# Editing a minibinder against a Gordonia CoA-binding protein

The target is a CoA-binding protein from Gordonia, and the sequence used here may represent a single domain of it.

Target sequence: MLEHRAGPFLYENGSSRTLVGASANPAKPSNGVPALMKSLGWRIIPVNPTAETIVGEAVYPALADVPEQVDFVDVFRPSADCPQIAREAVAAGAKALWLQLGITSPEARAIAEEAGLLYVEDRCLKIEQQRTGITPKR

Starting minibinder, 66 residues: DEEEDEEDRRIERGYIRAIDAMEEDDEESYERRPRLVFEFMAELEERRRRNRRRRRGRRFVIVFIV

The site combines target strands bearing W42, F72, W98 and L118 with nearby helices and loops rich in charged residues. The binder lays two helices against this surface, and its C-terminal strand pairs with the target's strands through backbone hydrogen bonds. All structures and binding outcomes here are computed rather than measured.

Each round makes one edit to the working design, the best binder so far.

## The binder's strand, first helix and adjoining loop

Round 1 tests V61→T, and the bottom line is essentially unchanged predicted binding. In the binder's strand, valine rests against target I45 and V70, while the similarly shaped threonine meets R43 and I45. Both keep the backbone hydrogen bonds to target D71 and F72, which may explain the tolerance. V61 stays.

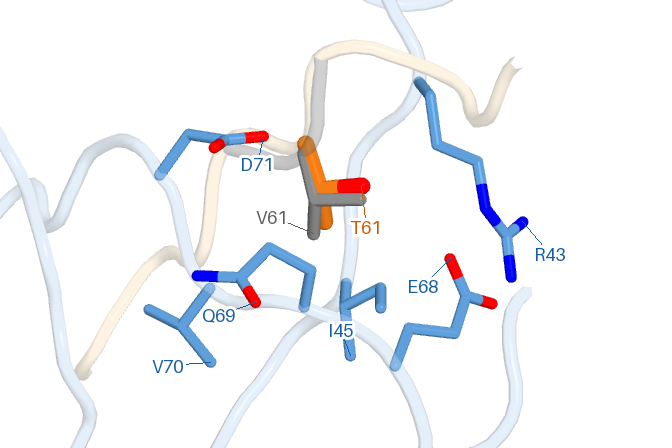
V61→T, with the old side chain in gray, the new one in orange, and target residues including R43, I45 and V70 in blue. Here and below, any dashes link polar atoms that lie close in one sampled model; a bond that most other predictions lack is treated as absent in the text.

In round 2, under E12→H, predicted binding is better. Glutamate in the first helix forms a salt bridge with target K95. Histidine gives up that bridge but hydrogen-bonds to the backbones of target K95 and G116 and lies against K95 and L118. A ring that offers both hydrogen bonding and a flat packing surface plausibly suits this partly nonpolar spot. Elsewhere, binder E24 gains a salt bridge to target R109. H12 enters the working design.

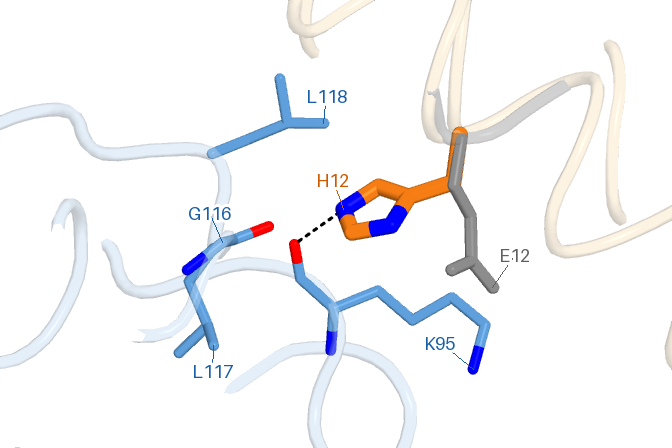
E12→H beside target K95, G116, L117 and L118.

Upon D20→L in round 3, the complex is predicted to form about as readily. Neither side chain makes steady contact with the target from this first-helix position, so the added hydrophobic surface has no evident partner. Binder I16 picks up target L117, but D20 is retained.

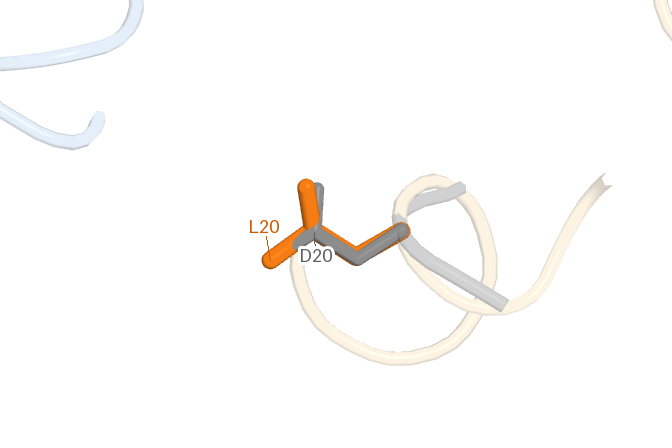
D20→L, with no target residue near enough to be drawn.

Round 4 brings E24→Y and leaves predicted binding much the same. This loop glutamate pairs with target R109 but also sits near the negative target E113. Tyrosine engages neither, so the lost attraction and the relieved repulsion may cancel. E24 stays.

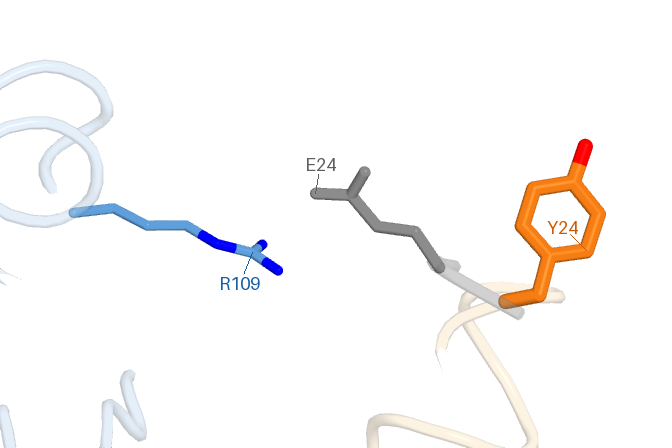
E24→Y near target R109.

## Around the target's strands

Under F60→H, in round 5, modelled binding is worse. From the loop just before the binder's strand, phenylalanine touches target W42, D71 and F72. The smaller, more polar histidine loses W42, and binder V61 also loses target V70. Reduced aromatic packing is a likely cause, and F60 is kept.

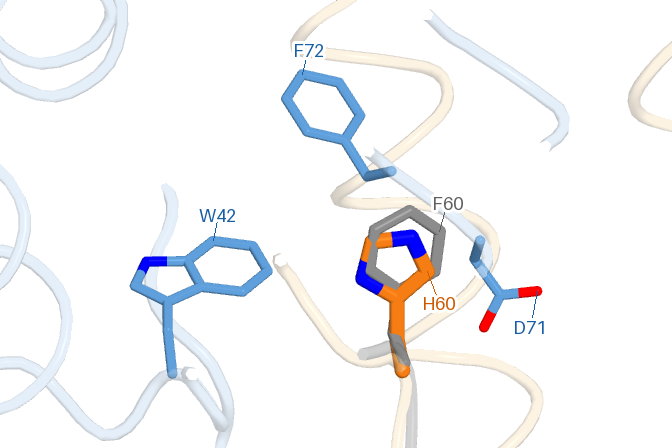
F60→H beside target W42, D71 and F72.

With V63→I in round 6, the complex is expected to form about as readily. This strand valine already nestles among target V47, L63, V66 and V70. Isoleucine also reaches target I45 and V73, while binder V61 loses target V70. The pocket seems to accept an extra carbon without rewarding it, so V63 remains.

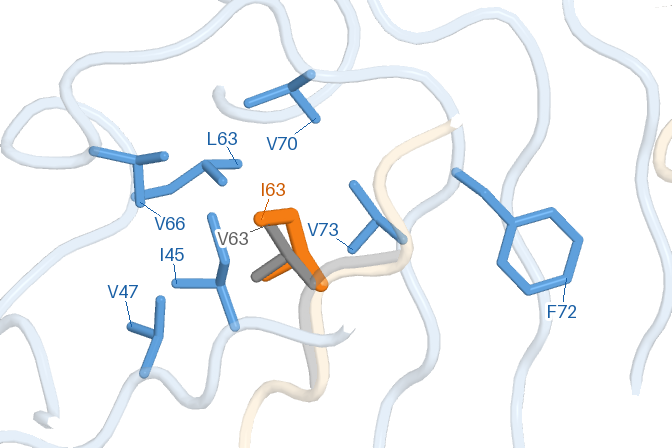
V63→I among target I45, V47, L63, V66, V70 and V73.

For M41→F, round 7, the prediction is poorer binding. Methionine in the second helix lies against target W42 and F72, and phenylalanine keeps both while adding A96. These contacts do not explain the decline, though a rigid ring may fit less comfortably than a flexible chain. M41 stays.

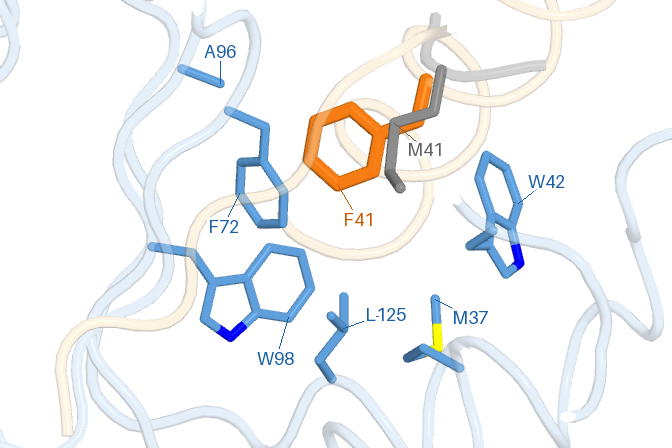
M41→F with target W42, F72, A96 and W98.

Under V37→L in round 8, computed binding is about the same. Valine in the second helix meets target W98 and V120, and leucine extends to F72 and L118 as well. However, binder R33 loses target V120 and binder V61 loses target V70, perhaps offsetting the gain. V37 is retained.

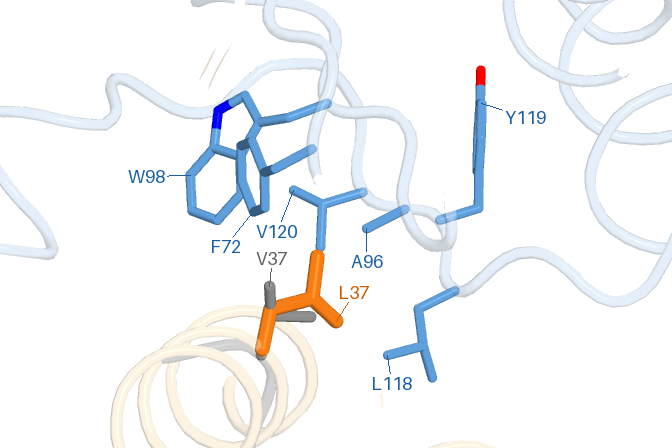
V37→L with target F72, W98, L118 and V120.

Upon F60→P in round 9, the complex is predicted to form less readily. Proline only grazes target R43 and D71, abandoning phenylalanine's contacts with W42 and F72. The missing ring probably matters, and proline's restricted backbone may add a cost of its own. The working design keeps F60.

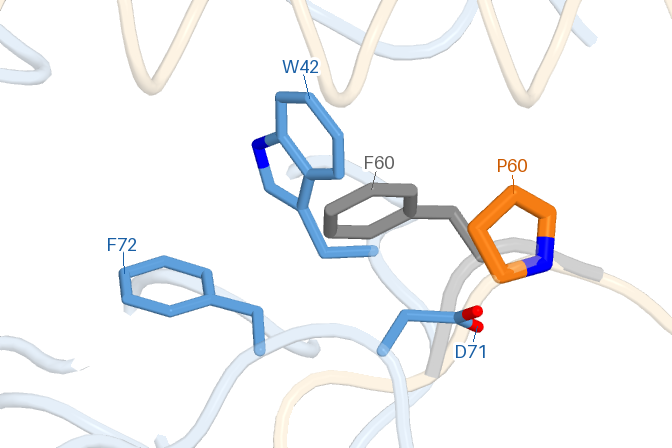
F60→P beside target W42, D71 and F72.

## The binder's second helix and the loop before it

Round 10 tests E24→V, with predicted binding all but unaffected. Like tyrosine, valine gives up the salt bridge to target R109, escapes the like charge of target E113 and finds no steady partner. The bridge therefore appears dispensable, although E24 is carried forward.

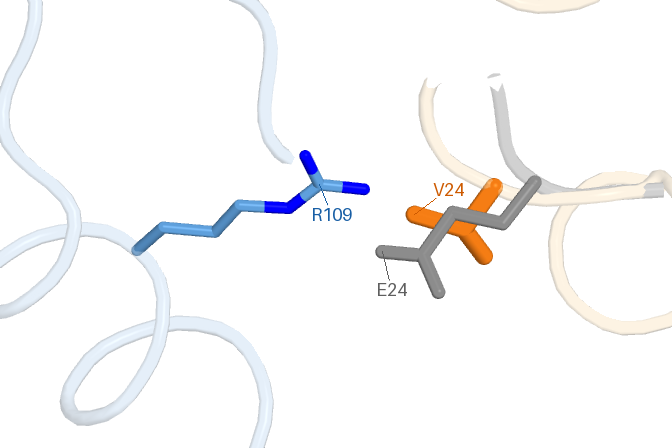
E24→V near target R109.

Under R33→F, round 11, modelled binding holds about level. Arginine forms a salt bridge with target E113 and a hydrogen bond to the backbone of target Y119, but lies near the positive target R109. Phenylalanine replaces these with nonpolar contact at Y119 and keeps touching target V120. With other contacts both gained and lost, the exchange seems roughly even, and R33 stays.

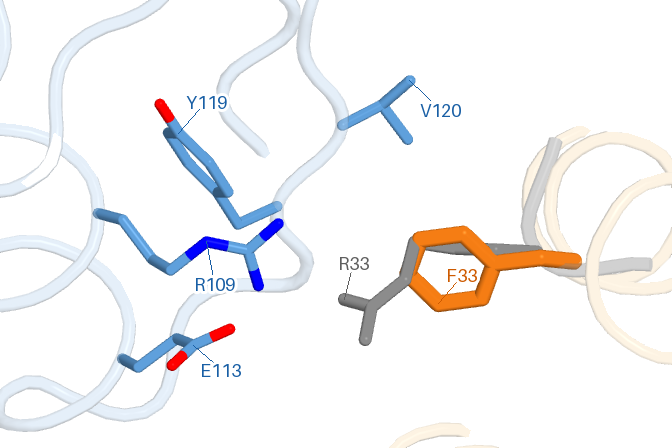
R33→F with target R109, E113, Y119 and V120.

After R35→L in round 12, the complex is expected to form about as readily as before. Arginine has no steady target contact in the working design, and leucine merely brushes target E128 and T132. The position seems peripheral, and R35 remains.

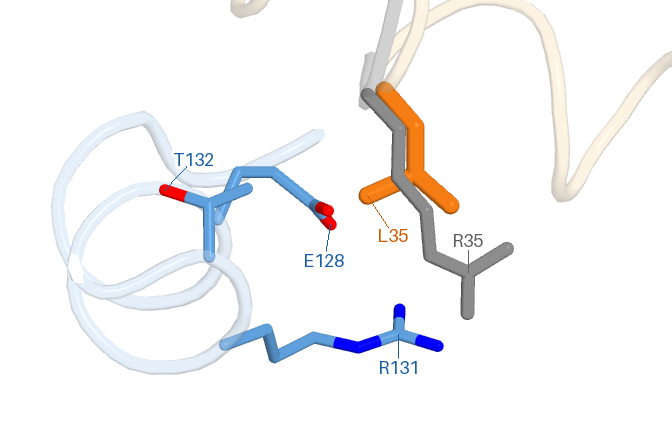
R35→L near target E128, R131 and T132.

The bottom line on F38→L, round 13, is improved predicted binding. Phenylalanine contacts target M37, L125, E128, Q129 and T132. Leucine keeps only L125 and E128 of these and adds I134. Meanwhile, binder E39 reaches target I134, and binder E46 meets target P136 and hydrogen-bonds to the backbone of K137. One reading is that the smaller side chain lets the target's C-terminal tail settle against the helix. L38 joins H12 in the working design.

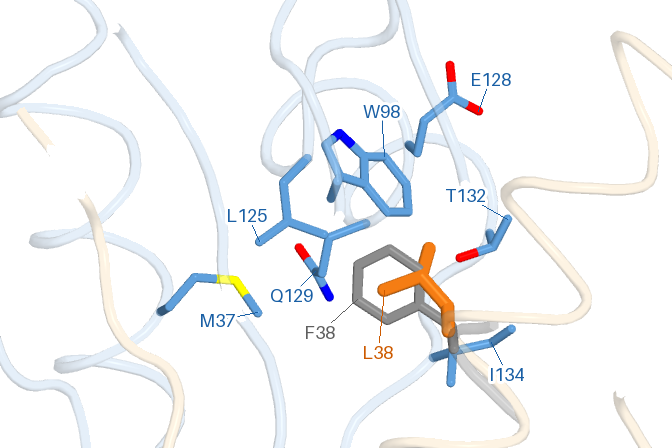
F38→L among target M37, L125, E128, Q129, T132 and I134.

Under E31→R in round 14, predicted binding hardly changes. Reversing the charge removes salt bridges to target R123 and R131 and puts a positive group near R131. The contacts alone would suggest a penalty, but salt bridges often contribute little where water competes for the charges. E31 stays.

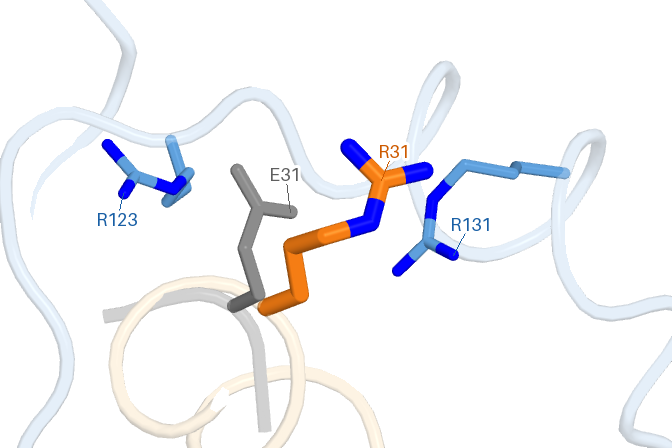
E31→R beside target R123 and R131.

## The target's strands and C-terminal tail

Upon I16→V in round 15, the complex is predicted to form about as readily. Both side chains reach target L118 from the first helix, so isoleucine's extra carbon appears unnecessary. The working design retains I16.

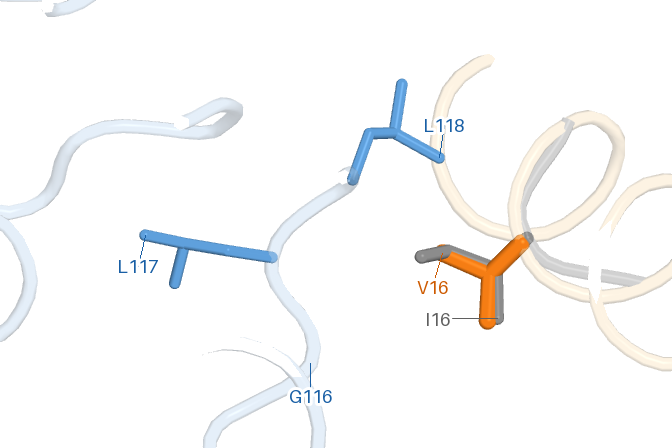
I16→V with target G116, L117 and L118.

Round 16 tests F60→I, and the result is poorer computed binding. Isoleucine keeps target W42 and D71 but loses F72, and binder L38 and E46 lose contacts with the target's tail. Hydrophobicity alone seems insufficient: unlike phenylalanine, none of the replacements at this position touches both target W42 and F72. F60 stays.

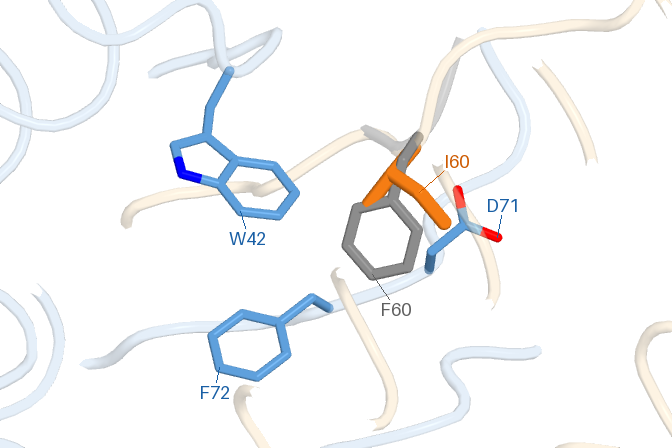
F60→I beside target W42, D71 and F72.

Under R49→E in round 17, expected binding is largely unaffected. Arginine, late in the second helix, leans on target P136, whereas glutamate makes no steady contact. That interaction apparently contributes little, and the edit is not adopted.

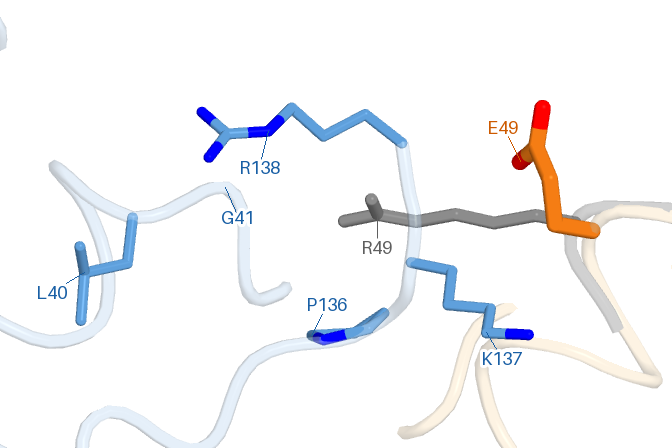
R49→E near target P136, K137 and R138.

## The interface as a whole

The best design overall carries E12→H and F38→L, and its predicted binding is far better than that of the starting design.

Final sequence: DEEEDEEDRRIHRGYIRAIDAMEEDDEESYERRPRLVLEFMAELEERRRRNRRRRRGRRFVIVFIV

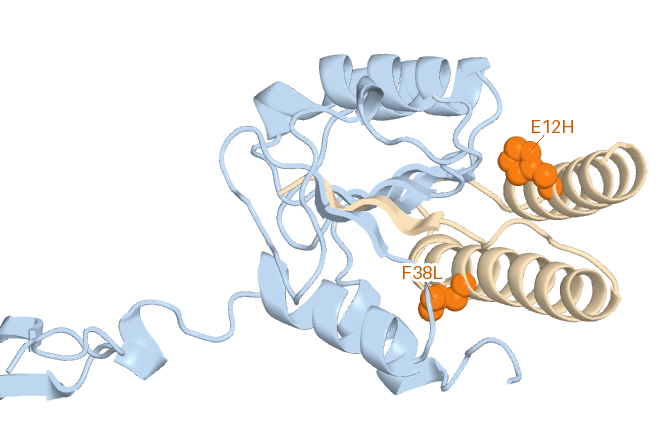
The final complex, with the target in pale blue, the binder in pale orange, and the side chains from E12→H and F38→L as orange spheres.

The predictions favor histidine at binder position 12, where it can hydrogen-bond to the backbones of target K95 and G116, and leucine over phenylalanine at position 38, beside target L125 and I134. They also favor a flexible methionine at binder position 41 and a phenylalanine at 60, each touching both target W42 and F72.

The binder's strand, residues 61 to 65, supplies backbone pairing and hydrophobic contact in the models, and it tolerates the conservative edits tried at 61 and 63. Modest aliphatic changes at binder positions 16 and 37 make little predicted difference, as do the tested replacements of charged residues at 20, 24, 31, 33, 35 and 49.

The predictions argue against phenylalanine at binder position 41 and against histidine, proline or isoleucine at 60. On this target, the fit of a side chain appears to matter more than its size or the number of neighbors it touches.